Swapping residues in an antibody Fv against a RelE/ParE family toxin

The target, a bacterial type II toxin-antitoxin system toxin: MKIVWTQLALADLDAAYNYIAASNPNAAIDIIDHIEKALDQLIKYPEIGQFCRFPGTRELIITRTPFIIPYRVQADQIEILAIIHGARRWSDKL

The starting Fv: VH: EVQLVESGGGLVKPGGSLKLSCAASGFDFSIKGMSWVRQTPEKRLEWVAMIRLATSQKYYPDSVKGRFTISRDNAKNTLYLQMSSLRSEDTAMYYCARTQKELGLDYWGQGTLVTVSS VL: DIQMTQSPASQSASLGESVTITCLASQTIGNSLAWYQQKPGKSPQLLIYAASNLADGVPSRFSGSGSGTKFSFKISSLQAEDFVSYYCQQNNLGRFTFGGGTKLEIK

Co-folded model of the target and the binder:
């Protein structure tokens, strides 16, 4: 399984990092570490996330962070669709 | 198997520029941190750049800050180091390495030699 | 940046002996320390991460300990292939620094 990033998801990742790093650089580093570890697990277990509102789409909850990653599994790829702060509604991104 | 292959080293005069490449295979490049580390003729190891999966997350030591730029192309599984304003003390073997916070630098390439000399 | 002071710079020992190499950090780094082996003409290889965890495939005769500012690396029962160079590295906060290295030579 290979991770493929949408442009929105890459922008979300940079935005999340930069927003947090402005006031707490250590917390920003920690969040990226948790996301990386979660994506390593997603490669091993592509169906670990829960189904969400959109058909064929799952969401991965990033433990010890406020972030959720909507994704879908297609053939041999895992497509990362966005990175969403858990207080935001799905419709705001998708 | 994880493979990292550096290229682009060579001889350059002081004040010159050079761009190094590192071709990665055997792992998901897009989710891993990557670093450039150099080894001087005196066998000192010096970290010179790191980039994470958040591509705005780039780090440099003061010795190269403003002169070196790390970048990545996830579509090509390639890491880059753009070097400018080169000095004789930048002469070294340049390695690319896969970076994980808890593991450090867990895989290294073979290196590419950069020589800065008049 | 955090300076790493590695000692000794060189060490002679015989097969089957044990040796200890020390690294001092200029400020606390928790357990964010790695140890590398470098054979002549090769790139470094990770031996130990997070101060004390063996990397995959590393023989159990290698061990690491310490936290904060003082770290130790030990090789028990030296084998012929162990007489090479070793480096420590702190990896705190995304900025890395290396110790000066230790060359291990056979008596």
């Amino acid at each position: 399984m290979k991770i493929v990033w949408t442009q929105l998801a890459l922008a979300d990742l940079d935005a999340a990092y930069n927003y947090i790093a402005a006031s707490n650089p250590n917390a920003a580093i920690d969040i990226i570490d948790h996301i990386e570890k979660a994506l390593d697990q997603l490669i091993k277990y592509p169906e670990i996330g829960q189904f969400c509102r959109f058909p064929g789409t799952r969401e991965l909850i990033i433990t010890r962070t406020p972030f959720i990653i909507p994704y879908r599994v297609q053939a041999d790829q895992i497509e990362i669709l966005a990175i969403i702060h858990g207080a935001r509604r799905w419709s705001d991104k998708l | 198997e994880v493979q990292l292959v550096e290229s682009g080293g060579g001889l350059v005069k002081p004040g010159g520029s050079l761009k190094l490449s590192c071709a990665a295979s055997g792992f998901d490049f897009s989710i891993k941190g990557m670093s450039w580390v150099r080894q001087t003729p005196e066998k000192r190891l010096e970290w010179v750049a790191m980039i994470r999966l958040a591509t705005s997350q780039k780090y440099y030591p003061d010795s190269v800050k403003g002169r070196f730029t790390i970048s990545r192309d996830n579509a090509k599984n390639t890491l880059y180091l753009q070097m400018s304003s080169l000095r004789s003390e930048d002469t070294a073997m340049y390695y690319c390495a896969r970076t994980q916070k808890e593991l450090g630098l867990d895989y290294w390439g073979q290196g590419t030699l950069v020589t800065v000399s008049s | 940046d955090i300076q790493m002071t590695q000692s000794p710079a060189s060490q002679s020992a015989s097969l089957g002996e044990s040796v200890t190499i020390t690294c001092l950090a200029s400020q606390t780094i928790g357990n964010s320390l790695a140890w590398y082996q470098q054979k002549p003409g090769k790139s470094p290889q990770l031996l130990i991460y997070a101060a004390s965890n063996l990397a995959d495939g590393v023989p159990s005769r290698f061990s690491g300990s310490g936290s904060g500012t003082k770290f130790s690396f030990k090789i028990s029962s030296l084998q012929a292939e162990d007489f090479v160079s070793y480096y420590c590295q702190q990896n705190n906060l995304g900025r890395f620094t290396f110790g000066g290295g230790t060359k291990l030579e056979i008596k």

The site spanned the toxin's N-terminal strand, with Ile3 and Trp5, and helical surfaces from Leu10 to Ile43, where hydrophobic side chains lay beside acids such as Asp14, Asp33 and Glu36. All structures and binding changes here were computed, not measured. Numbering is sequential along each chain. Binder residues carry VH or VL, and unmarked ones are the toxin's. Each round started from the best design so far, the template.

Here's the takeaway for VH p.Ala54Asn, p.Thr55Lys and p.Glu102Asp: predicted binding deteriorated. VH Thr55 had hydrogen-bonded to Asp14, which the lysine only grazed, and VH Asn54 traded Tyr17 for Ile32. A new salt bridge from VH Asp102 to Lys37 apparently did not compensate.

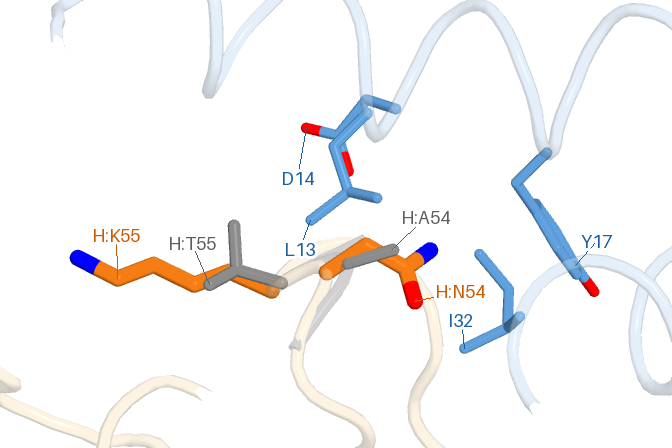
VH p.Ala54Asn and p.Thr55Lys near Leu13, Asp14 and Tyr17, with old side chains gray, new ones orange and target residues blue. Dashes in these pictures mark polar contacts in a single prediction; the text goes by what most predictions agree on, which may be fewer bonds.

With VH p.Leu53Phe, the complex was predicted to form far less readily. The leucine had nestled among Trp5, Leu13, Ile32 and Glu36. The variant could not be placed reliably, perhaps because a rigid ring was too bulky there.

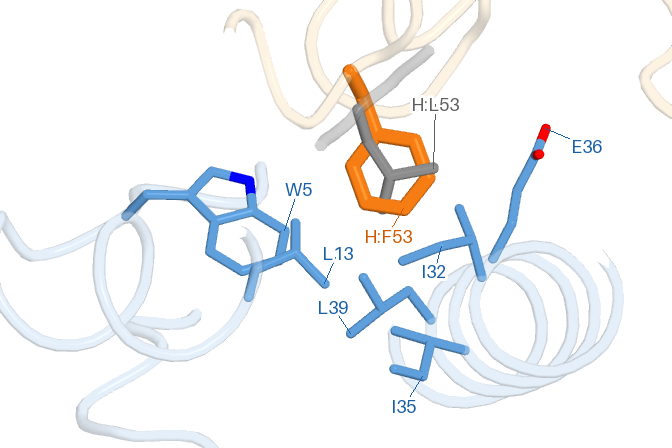
VH p.Leu53Phe among Trp5, Leu13, Ile32 and Glu36.

Next came VL p.Leu93Arg. Verdict: a predicted gain. Leucine had touched only Ile29. Arginine kept that contact, reached Asn26 and paired with Asp30, suggesting that a long polar side chain suited this edge. It joined the template.

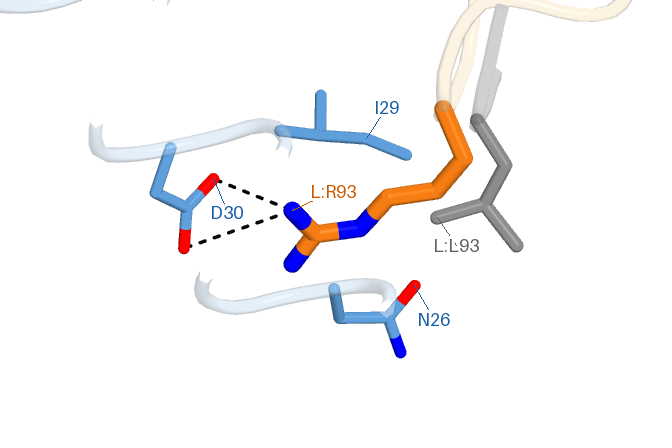
VL p.Leu93Arg beside Asn26, Ile29 and Asp30.

VH p.Gly33Glu rendered the binder far less sticky in the prediction. Glycine had just brushed Glu36. No dependable pose emerged, but added bulk and negative charge beside an acid were plausible causes.

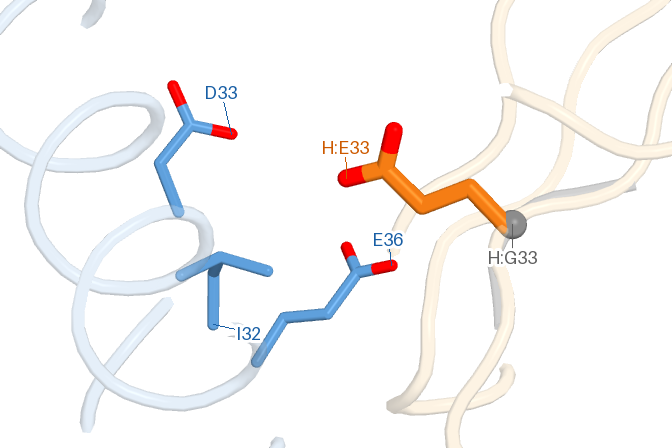
VH p.Gly33Glu near Asp33 and Glu36, with the variant laid onto the earlier pose.

The takeaway for VL p.Gly94Asn: predicted binding improved. Glycine had made no lasting contact, whereas asparagine rested against Ile29, probably covering it better even though VH Tyr59 lost its hold there. The swap was kept.

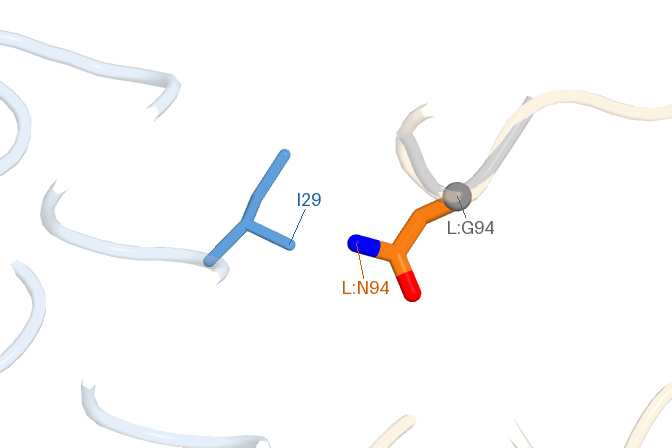
VL p.Gly94Asn next to Ile29.

After VL p.Arg93Tyr, the complex was expected to form less readily. In this template the arginine hydrogen-bonded to Asn26. Tyrosine lay against Asn26 and Ile29 without that bond, so packing alone seemed a poor substitute for arginine's charged, bonding tip.

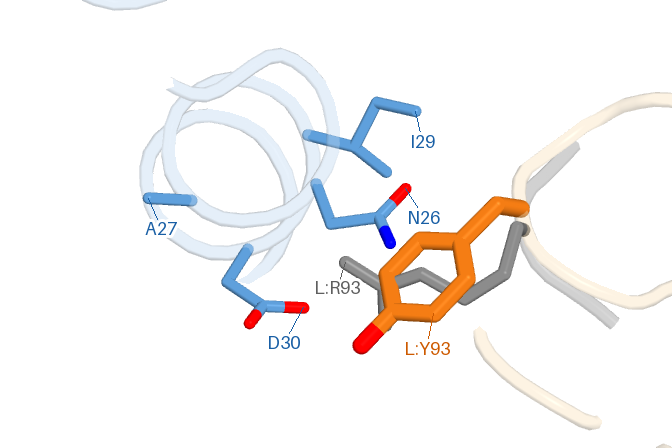
VL p.Arg93Tyr near Asn26, Ile29 and Asp30.

VH p.Ser30Met, p.Ile31Asn and p.Leu53Val went in together. Verdict: a large predicted loss. VH Met30 gave up a hydrogen bond to Trp5. VH Asn31 bonded to Trp5's backbone but abandoned the isoleucine's packing with Ile3, Leu39 and Ile43, while VH Val53 left Leu13 and Ile32. VH Asp28 also lost Ile3. Shedding so much hydrophobic contact probably hurt, though no single swap could be blamed.

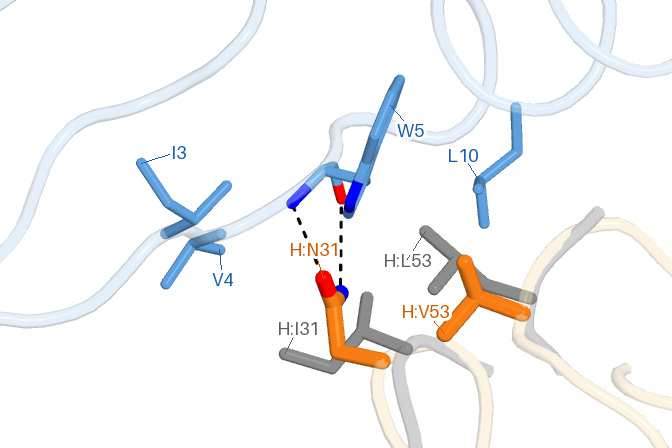
VH p.Ile31Asn and p.Leu53Val near Ile3, Trp5 and Leu10, with the old binder laid onto the new pose.

VH p.Asp28Ser and p.Ala54Val with VL p.Arg93Gly left the modelled binder less sticky. VH Ser28 kept the bond to Ile3's backbone but lost its packing, and VL Gly93 let go of Asn26. VH Val54 added Tyr17 and Ile32, yet the backbone bonds from VH Thr55 and VH Ser56 to Asp14 vanished, possibly because the loop shifted.

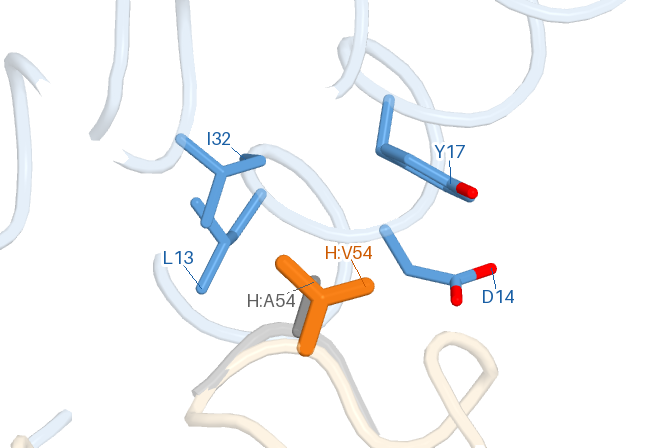
VH p.Ala54Val among Leu13, Asp14, Tyr17 and Ile32.

For VH p.Arg52Leu, the takeaway was that predicted binding deteriorated sharply. Leucine still touched Ile32 but could not replace arginine's salt bridges to Asp33 and Glu36. VH Lys32 picked up Glu36, but nearby bonds to Asp14 and Asn18 were lost. The positive charge looked central.

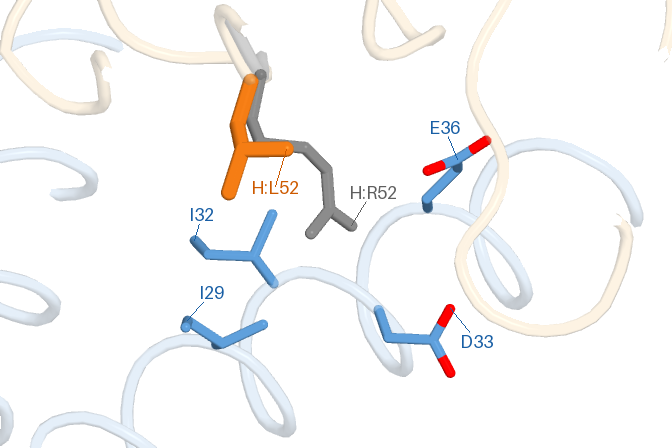
VH p.Arg52Leu facing Ile32, Asp33 and Glu36.

With VH p.Ala54Arg, the complex was predicted to form much less readily. Alanine had sat against Leu13, and the variant found no convincing pose. That hydrophobic spot probably lacked room for a long, charged side chain.

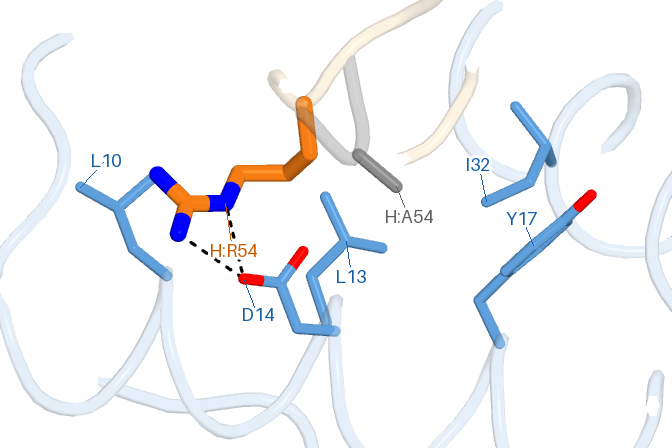
VH p.Ala54Arg near Leu13, Asp14 and Tyr17.

Then came VH p.Leu53Ile. Verdict: a predicted gain, carried forward. Isoleucine retained Leu13, Ile32 and Glu36 and dropped Trp5. The contacts did not explain the improvement, though branching nearer the backbone may have fitted better at the same size.

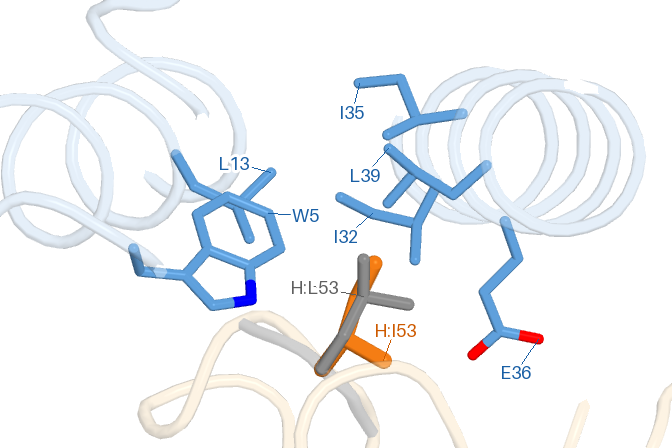
VH p.Leu53Ile among Trp5, Leu13, Ile32 and Glu36.

VH p.Tyr59Phe made the binder much less sticky in the model. The tyrosine only skimmed Tyr17 and Ile29 in this template, and phenylalanine settled against Ile29. The missing hydroxyl had bonded to Tyr17 in the starting design, but the current contacts did not account for so large a drop.

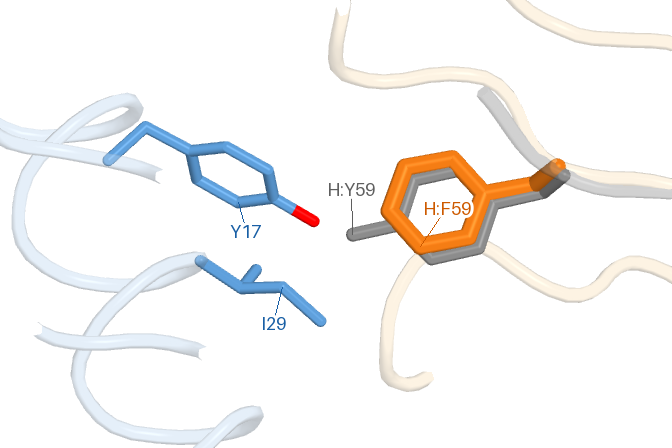
VH p.Tyr59Phe beside Tyr17 and Ile29.

The takeaway for VH p.Ile31His and p.Ile53Lys with VL p.Arg93Tyr: predicted binding deteriorated badly, with no trustworthy pose. Both isoleucines had covered hydrophobic surface, where polar replacements were probably unwelcome, and the tyrosine had already fared worse alone.

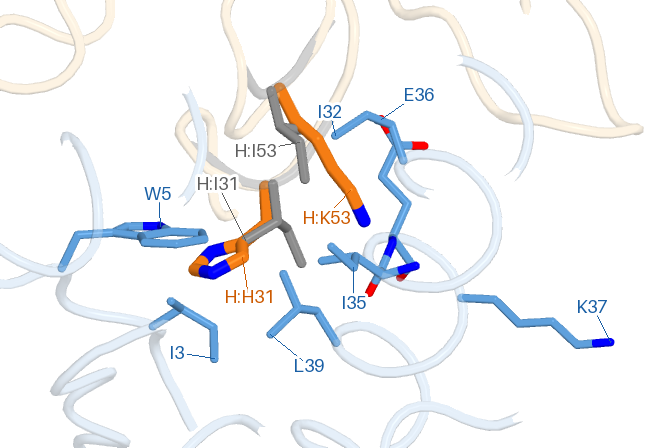
VH p.Ile53Lys and p.Ile31His near Ile3, Trp5, Ile32 and Leu39, with the variant laid onto the earlier pose.

Given VH p.Asp28Asn, p.Ser30Ala and p.Ser56Thr, the complex was expected to form more readily. VH Asn28 bonded to the backbone of Met1 as well as Ile3, plausibly because an amide can both donate and accept, and packed against Lys2 instead of Ile3 and Ile43. VH Ala30 held Trp5 through its own backbone. VH Thr56 kept the Asn18 bond and leaned on Asp14 rather than bonding to it, while VH Thr55 gained a bond to Asp14 and contact with Leu10. All three entered the template, their separate shares unknown.

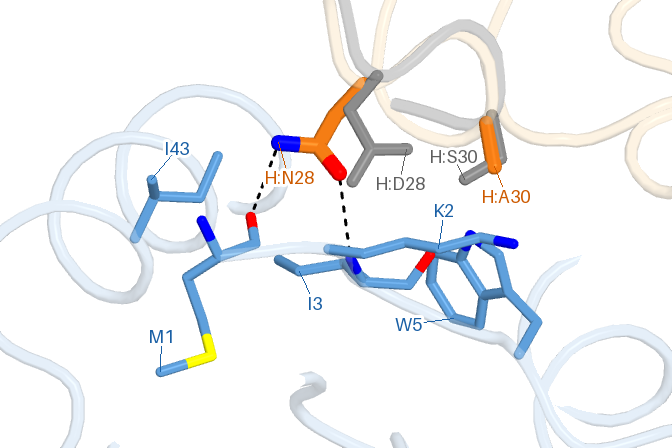
VH p.Asp28Asn and p.Ser30Ala along Met1, Lys2, Ile3 and Trp5.

VH p.Gln57Pro followed. Verdict: a predicted loss. Glutamine had spanned Tyr17 and Ile32, but proline reached only Tyr17. VH Thr56 traded its Asn18 bond for bonds to Asp14, and VH Ala54 and VH Thr55 lost packing, suggesting that proline reshaped the loop.

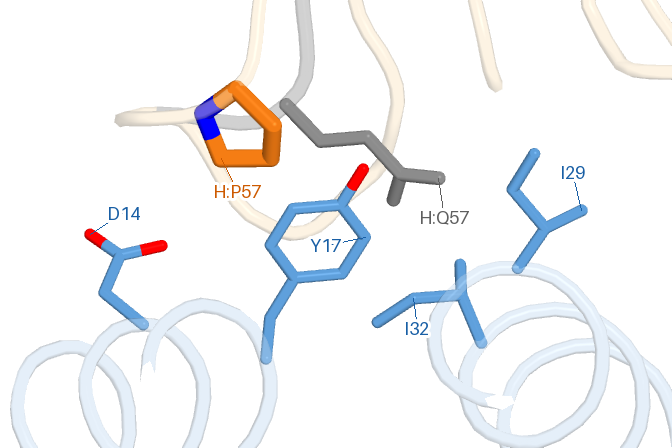
VH p.Gln57Pro near Tyr17 and Ile32.

VH p.Ala30Trp, p.Ile31Val and p.Thr56Lys rendered the modelled binder far less sticky. VH Trp30 touched Trp5 without the backbone bond, and the shorter VH Val31 missed Ile43. VH Lys56 formed a salt bridge with Asp14, but the bond to Asn18 and one from VH Thr55 to Asp14 disappeared. Again, a new charge pair did not seem to repay the losses.

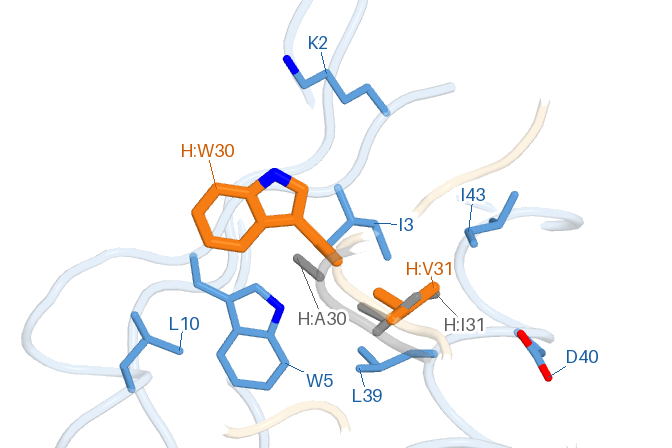
VH p.Ile31Val and p.Ala30Trp near Ile3, Trp5, Leu39 and Ile43.

The takeaway for VH p.Gln57Met: predicted binding held about steady, so glutamine stayed. Methionine kept Tyr17 and Ile32 and added Ile29, suggesting that a long, flexible side chain mattered more than its polarity.

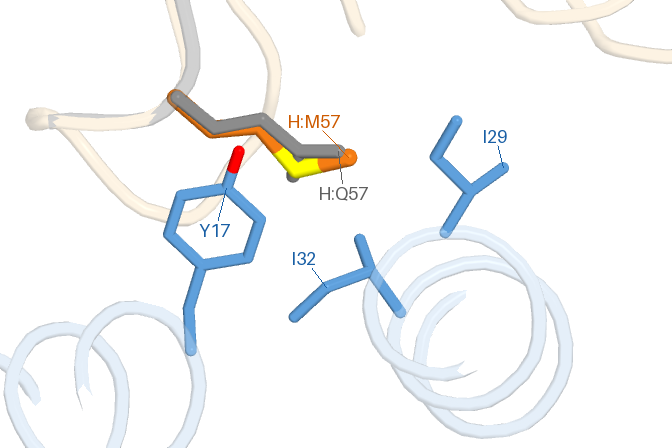
VH p.Gln57Met against Tyr17, Ile29 and Ile32.

With VH p.Asn28Phe, p.Ala30Asn and p.Thr56Trp, the complex was predicted to form far less readily. The smaller residues had bonded to the N-terminal strand and Asn18. No reliable pose remained, so crowding by the new rings was only a guess.

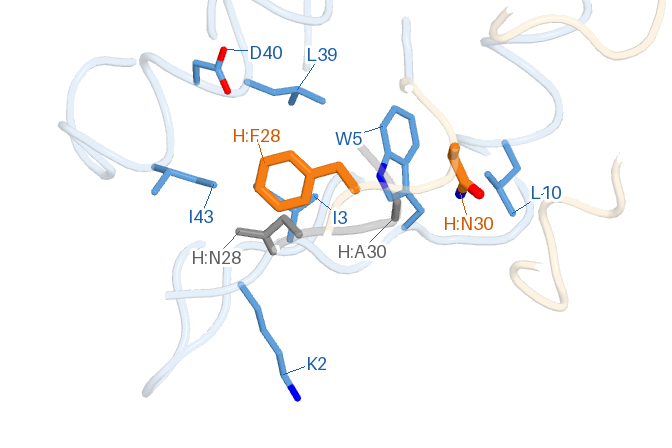
VH p.Asn28Phe and p.Ala30Asn near Lys2, Ile3 and Trp5.

The best design combined VH p.Asp28Asn, p.Ser30Ala, p.Leu53Ile and p.Ser56Thr with VL p.Leu93Arg and p.Gly94Asn. It was predicted to bind far better than the start, with a confidently modelled interface.

Its sequence: VH: EVQLVESGGGLVKPGGSLKLSCAASGFNFAIKGMSWVRQTPEKRLEWVAMIRIATTQKYYPDSVKGRFTISRDNAKNTLYLQMSSLRSEDTAMYYCARTQKELGLDYWGQGTLVTVSS VL: DIQMTQSPASQSASLGESVTITCLASQTIGNSLAWYQQKPGKSPQLLIYAASNLADGVPSRFSGSGSGTKFSFKISSLQAEDFVSYYCQQNNRNRFTFGGGTKLEIK

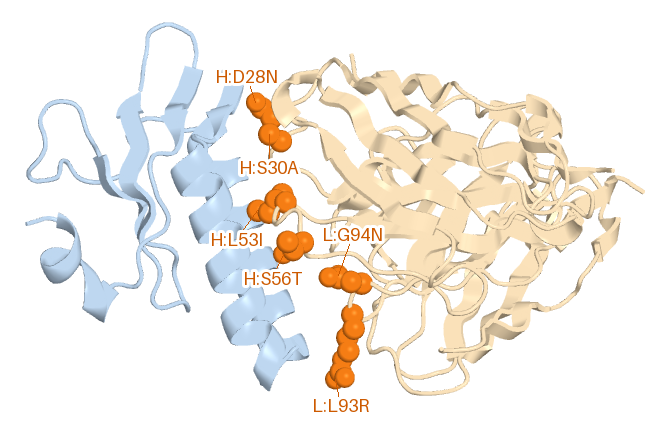
The final complex, with the toxin pale blue, the binder pale orange and changed side chains as orange spheres.

For this toxin, the predictions favored medium-sized aliphatic side chains on the hydrophobic patches: VH Ile31 against Ile3, Leu39 and Ile43, and VH Ile53 against Leu13 and Ile32, with a small VH Ala54 alongside. They favored positive charge facing the acids, notably VH Arg52 at Asp33 and Glu36. VH Lys32 and VH Lys101 also paired with acids but were never varied.

Around that core, they favored compact hydrogen-bonding residues at VH 28, 55 and 56, a small VH 30, a long, flexible VH 57 and tyrosine at VH 59, with VL Arg93 and VL Asn94 covering Asn26 and Ile29. They disfavored an aromatic ring at VH 53, arginine at VH 54, an acid at VH 33, proline at VH 57 and removing the charge at VH 52. Less certainly, since those swaps came in groups, they disfavored polar residues at VH 31 and lysines near Asp14.